# Designing a minibinder against a CENP-V/GFA domain-containing protein

The target is a CENP-V/GFA domain-containing protein from Rhodobacterales.

Target sequence: MIEGHCDCGGVAVRLAKAPNRINACPCGYCRQIGAQWSYFKPANVTVTGQTHGYTRAAHRIDFRRCATCGTLICWQPRGGDMSVMGVHMLLFPEKLRAGIPLTGDPLWDGAK

Starting binder: GKYARELEKLLKKVEKADSEKEVERVADEAMAVLKEMKKEVPDDDVHFLGEMAGALMGDDIDAEVARDIIEGVLEFLDQ

Structure prediction before any mutation:
Amino acid sequence: MIEGHCDCGGVAVRLAKAPNRINACPCGYCRQIGAQWSYFKPANVTVTGQTHGYTRAAHRIDFRRCATCGTLICWQPRGGDMSVMGVHMLLFPEKLRAGIPLTGDPLWDGAK
Amino acid sequence: GKYARELEKLLKKVEKADSEKEVERVADEAMAVLKEMKKEVPDDDVHFLGEMAGALMGDDIDAEVARDIIEGVLEFLDQ
């Protein structure tokens, strides 16, 4: 069982399996919030607790934060059309993450 | 435009894919298209392409995920 939570404990995230890769997106927004993403089918991710959304990316991506402490949780597609979501991997214990490669977003290949 | 045509071709390839290797190849080709698109989209939209590229690299990539990502980008282009 793989479980992480926000700072206050009000939101928990469970993963059906450990990811093989973590992406540190270098875009301005993701840098400001410290986002480190792994990507999953939504069926493999369970989020419990109250979250607030912030919609970006041409209104196609809904970023979720804990409603109490503001910790970044995940992103999900608006409209539910896509079978993929992102999970903020810093919610999880360091032991879990230590063995997982952290890579930059290939779309930003040196255009920092 | 030219990006939509390339992505539609890749969509057809993923619909016919019958191996993980073929899906991974389609995902790599799709990512290359997104990388070129980045050069021509407004800054506000670059983040969307970045997240789609990240998802194409994801551990759960399969025909369903790749198809949904490509379709999502095609819908974005249709705006």

All structures and outcomes below are computational predictions, and none has been checked by experiment.

## 1. K38→R

The binder mutation K38→R, in helix 2, ranked about level with the template (the best design so far, here the starting binder). Like lysine, arginine hydrogen-bonded to the backbone of target L107 and lay against W108. It added packing on L107 and a salt bridge to target D109, but these brought no advantage, and K38 stayed.

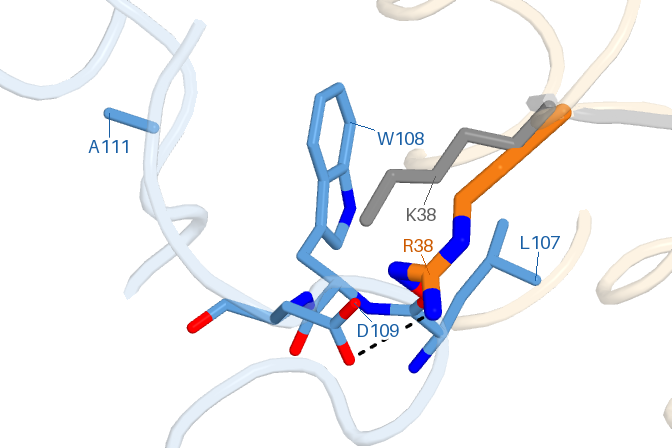
K38→R beside target L107, W108 and D109, with the old side chain in gray, the new one in orange and target residues in blue. In every panel, a dashed line is a polar contact in that particular model; the text follows the consensus of the predictions, so the two can differ.

## 2. F48→Y and L49→M

Together, F48→Y and L49→M in helix 3 left the ranking essentially unchanged. Y48 still rested on target R60 and I61 but lost A57, while M49 reached target W108, where leucine had made no lasting contact. Binder F76 also came away from R60. Gains and losses may have cancelled, and neither mutation was kept.

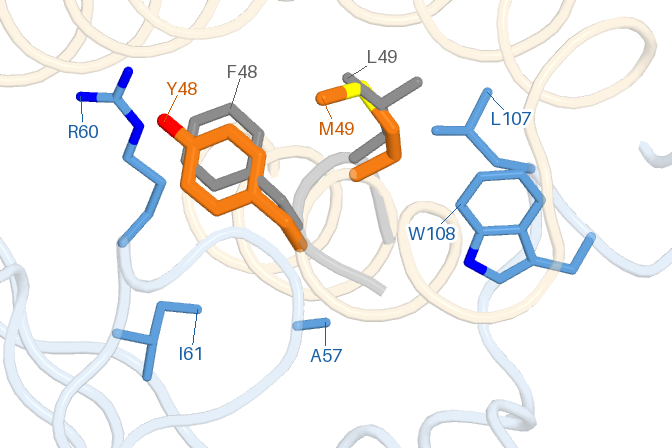
F48→Y and L49→M with target A57, R60, I61, L107 and W108.

## 3. L34→D

With L34→D in helix 2, the variant ranked worse and was dropped. Leucine had no persistent target contact, yet with aspartate the complex could not be modelled reliably. Aspartate is charged and poorly suited to helices, so it may have disturbed the binder's own fold.

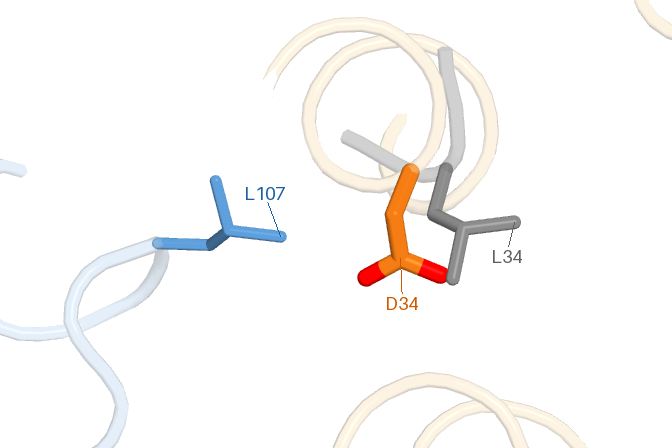
L34→D with target L107.

## 4. E51→M

E51→M, in helix 3, produced neither a predicted gain nor a loss. Glutamate had hydrogen-bonded to target W37, Y39 and W75 and packed against I61 and W75. Methionine gave up those bonds and lay against C25 and W75. Perhaps removing a charge from this aromatic pocket offset the missing bonds. The template was unchanged.

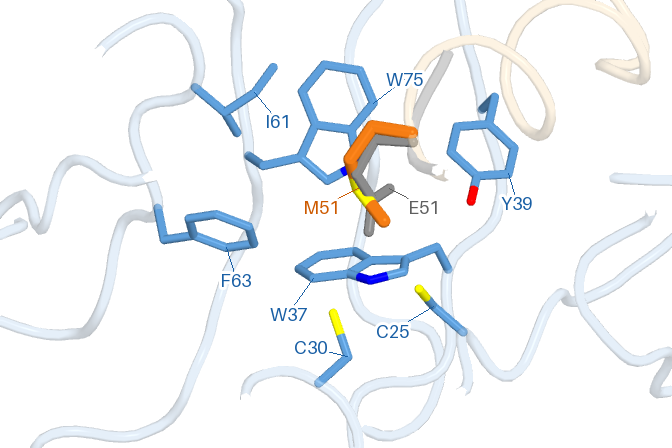
E51→M among target C25, W37, Y39, I61 and W75.

## 5. A53→Q

The A53→Q variant, altered in helix 3, ranked much like the template and was set aside. Alanine only grazed target D105 and L107, and the longer, polar glutamine found no lasting partner.

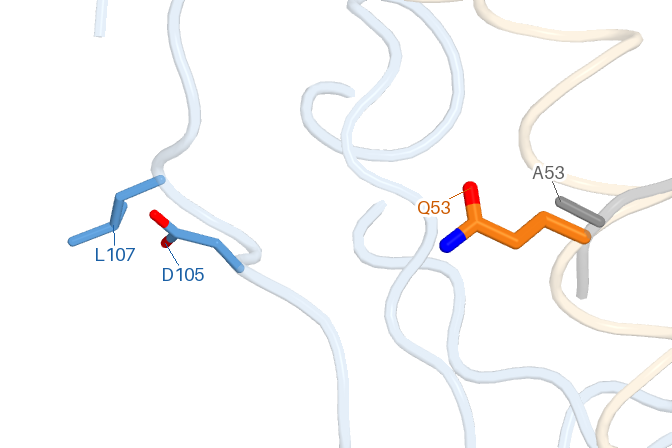
A53→Q near target D105 and L107.

## 6. M31→Q

M31→Q in helix 2 made no real difference to the ranking. Neither side chain engaged the target consistently, which probably explains why a polar replacement was tolerated. Methionine stayed.

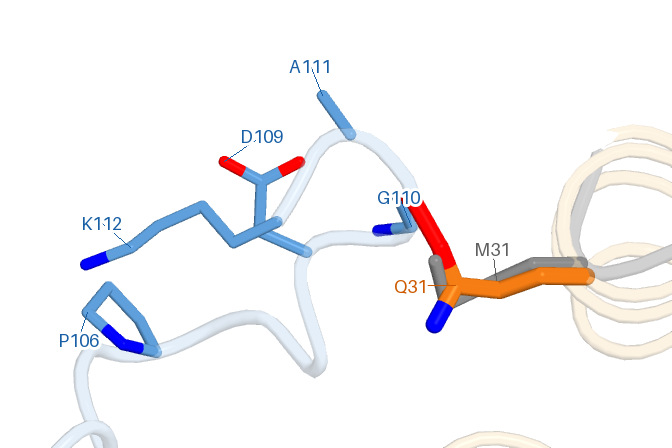
M31→Q near target P106, D109 and K112.

## 7. L34→M

Another mutation at this helix 2 position, L34→M, ranked on a par with the template and was not adopted. Unlike leucine, methionine settled against target L107. Alongside the aspartate result, this suggests that a hydrophobic side chain mattered more here than reaching the target.

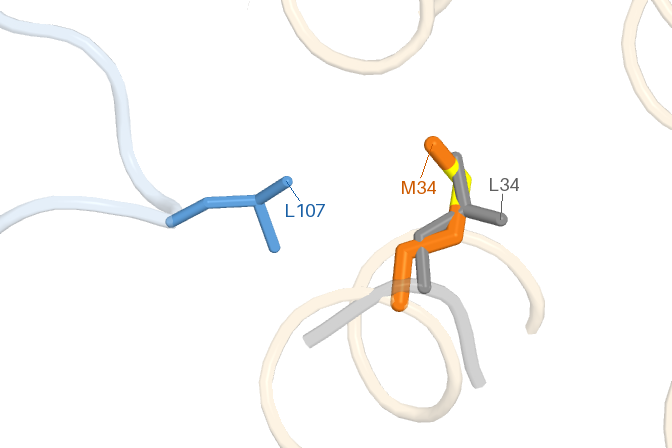
L34→M with target L107.

## 8. E51→Q

E51→Q in helix 3 gave a large predicted gain and became the template. Glutamine retained the hydrogen bonds to target Y39 and W75, lost the one to W37, and packed against all these rings and I61. Nearby, binder F48 shifted from target A57 to A58.

Burying a carboxylate among aromatic rings is costly because it must shed water. Methionine had removed the charge but also the hydrogen bonds, with no net benefit. Glutamine probably did better by being neutral while still able to form them.

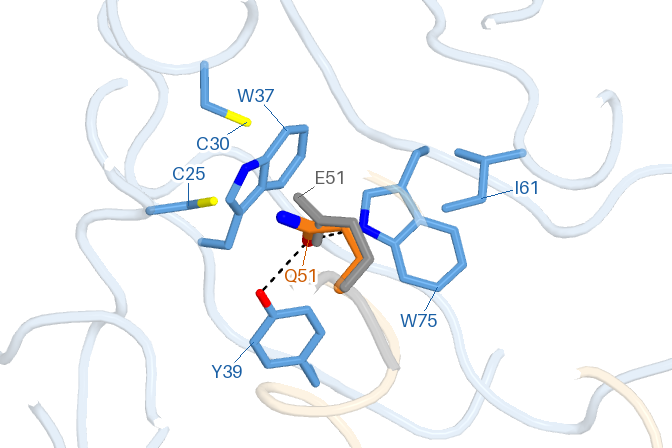
E51→Q among target W37, Y39, I61 and W75.

## 9. A55→N

The helix 3 variant A55→N ranked far lower and was discarded. Asparagine touched target Y39 and V84, as alanine had, but placed a larger, polar group against this hydrophobic surface. Binder Q51 lost its packing on target W37, and F48 left A58, suggesting that the extra bulk unsettled the helix.

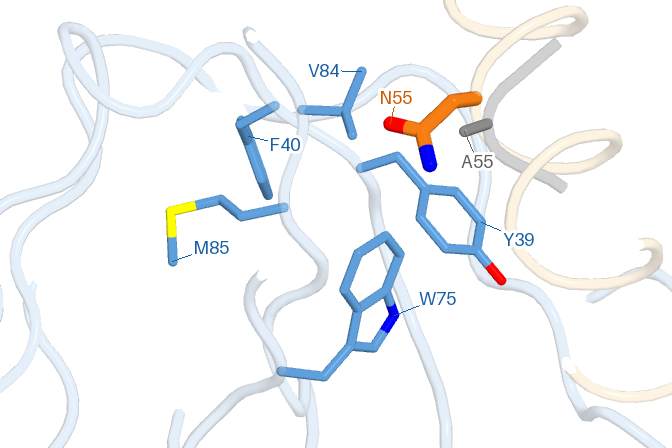
A55→N beside target Y39 and V84.

## 10. V65→E

A large predicted loss followed V65→E in helix 4. In the template, valine lay against target K41 and V84. Glutamate kept only the K41 contact and formed no salt bridge with it. A hydrophobic contact was apparently traded for an unpaired charge, and V65 was retained.

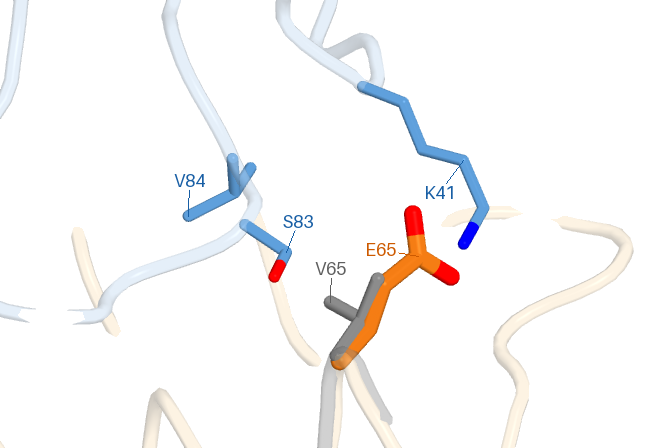
V65→E with target K41, S83 and V84.

## 11. M57→G

M57→G, in helix 3, ranked worse than the template. The backbone hydrogen bond to target R21 survived, but methionine's packing on P106 disappeared, and binder Q51 no longer packed on target W37 or Y39. Both the missing side chain and glycine's flexibility could have contributed. Methionine stayed.

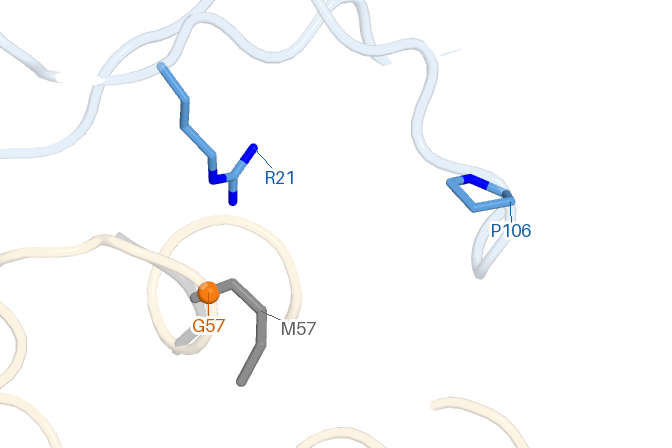
M57→G with target R21 and P106.

## 12. I69→L

The helix 4 mutation I69→L lowered the ranking and was not kept. Isoleucine had only brushed target M82 and V84. Leucine packed against V84, but binder V65 lost its own contact with that residue, so the differently branched side chain may simply have displaced a useful neighbour.

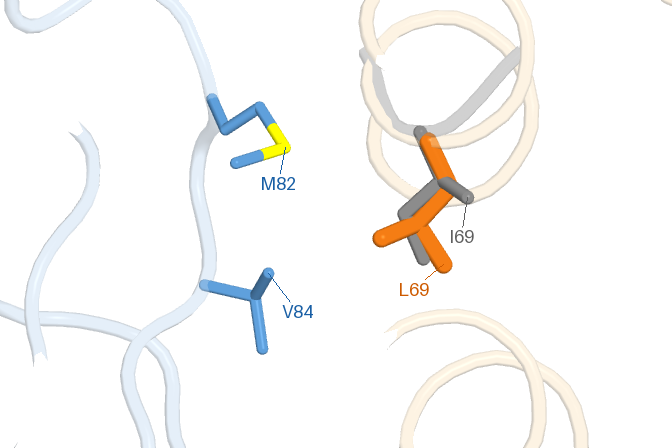
I69→L beside target M82 and V84.

## 13. D62→E

D62→E, in the loop before helix 4, brought a predicted loss. Both acids formed a salt bridge with target K41, so the local contacts do not explain it. Farther away, binder H47 lost hold of target R56 and F48 left A58, hinting at a shifted pose. Aspartate remained.

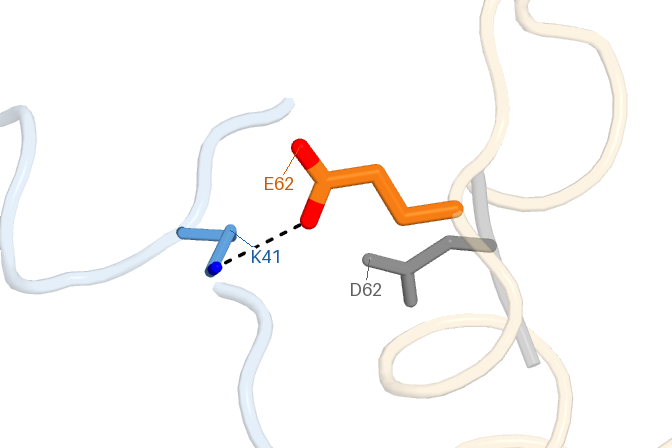
D62→E with target K41.

## 14. D60→E

In the same loop, D60→E ranked better and was carried forward. Glutamate preserved aspartate's salt bridge to target K17 and its hydrogen bonds to N44 and the K41 backbone. It also packed against target K17, F40 and K41. The extra methylene seems to have improved the fit without sacrificing polar contacts.

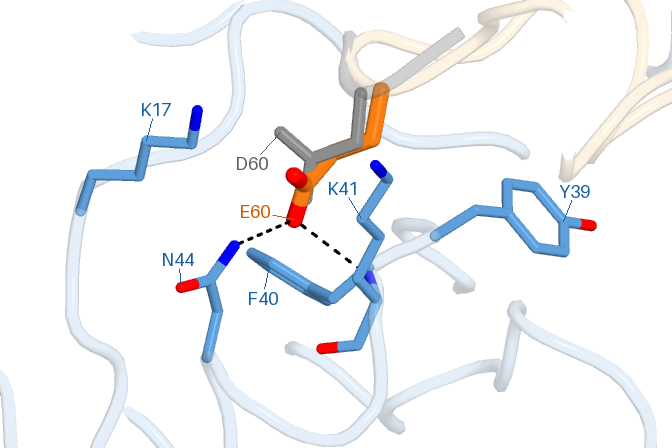
D60→E among target K17, F40, K41 and N44.

## 15. D44→E

The binder mutation D44→E, early in helix 3, ranked higher and joined the template. Aspartate had scarcely reached target R56 and A57, whereas the new residue hydrogen-bonded to R56 through its backbone. Because that bond did not involve the side chain, the benefit may have been indirect, perhaps from glutamate's greater preference for helices.

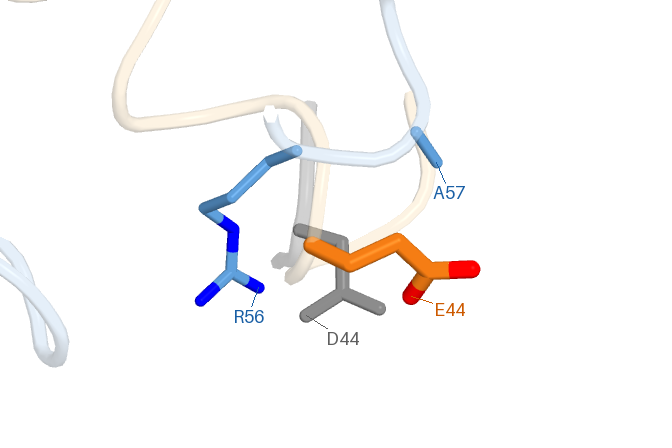
D44→E beside target R56 and A57.

## 16. D45→Y

D45→Y in helix 3 ranked far worse and was not adopted. Aspartate had just skimmed target A58, while tyrosine packed against A57. The contacts offer no clear explanation, although losing a negative charge near the target's arginine-bearing loop may have mattered.

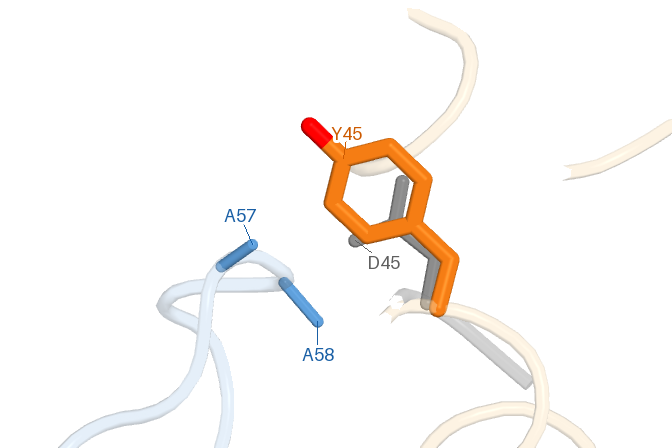
D45→Y beside target A57 and A58.

## 17. D45→Y and H47→D

Combining D45→Y with H47→D in helix 3 gave a predicted gain over the template, and both were kept. Y45 now lay against target A57 and A58. Histidine had packed on target C27, Y29, R56 and F63; aspartate retained only R56 but formed a salt bridge with it. Binder E44 exchanged its backbone bond to R56 for packing on A57.

Since tyrosine alone had ranked far worse, H47→D made the difference in this background, possibly by restoring negative charge where it could pair with R56. It was never tried alone, so whether Y45 itself helped is unknown.

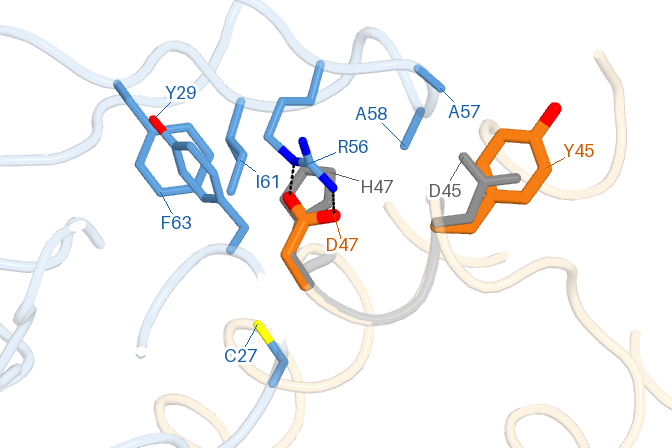
H47→D and D45→Y with target C27, Y29, R56, A57, A58 and F63.

## The final design

The best design overall carried D44→E, D45→Y, H47→D, E51→Q and D60→E. It ranked far better than the starting binder, with a confidently predicted interface.

Final binder: GKYARELEKLLKKVEKADSEKEVERVADEAMAVLKEMKKEVPDEYVDFLGQMAGALMGDEIDAEVARDIIEGVLEFLDQ

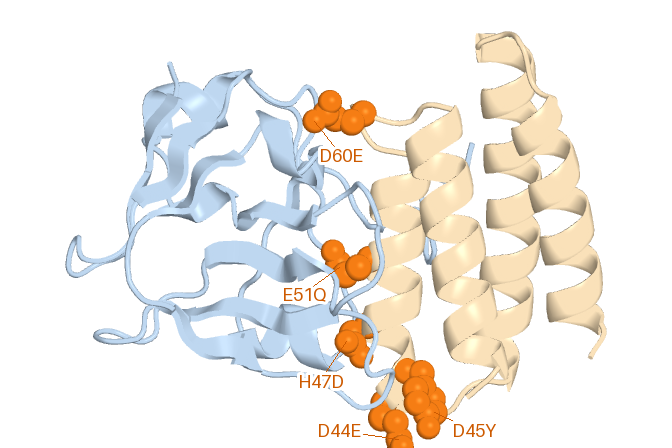
The final complex, with the target in pale blue, the binder in pale orange and the side chains that differ from the start as orange spheres.

## What the predictions favor for this target

At the centre, the predictions favor a neutral, hydrogen-bonding glutamine at binder position 51, facing target W37, Y39, I61 and W75. Around it they favor nonpolar residues: a small alanine at 55 against target Y39 and V84, valine at 65 against V84, methionine at 57 against P106, and isoleucine over leucine at 69. Binder F48 and M52 extend this packing to target I61 and M82, respectively.

Acidic residues suit the target's basic rim, but length and placement matter. The models prefer glutamate at binder position 60, paired with target K17, and aspartate at 62, paired with K41. Near target R56, they favor glutamate at 44 and aspartate at 47 accompanied by tyrosine at 45.

The predictions argue against a charge in the aromatic pocket, asparagine at 55, glycine at 57, acids at 34 or 65, and Y45 without D47. The mutations tried at 31, 38 and 53, and at 48 and 49 together, offered no advantage, even where they added contacts.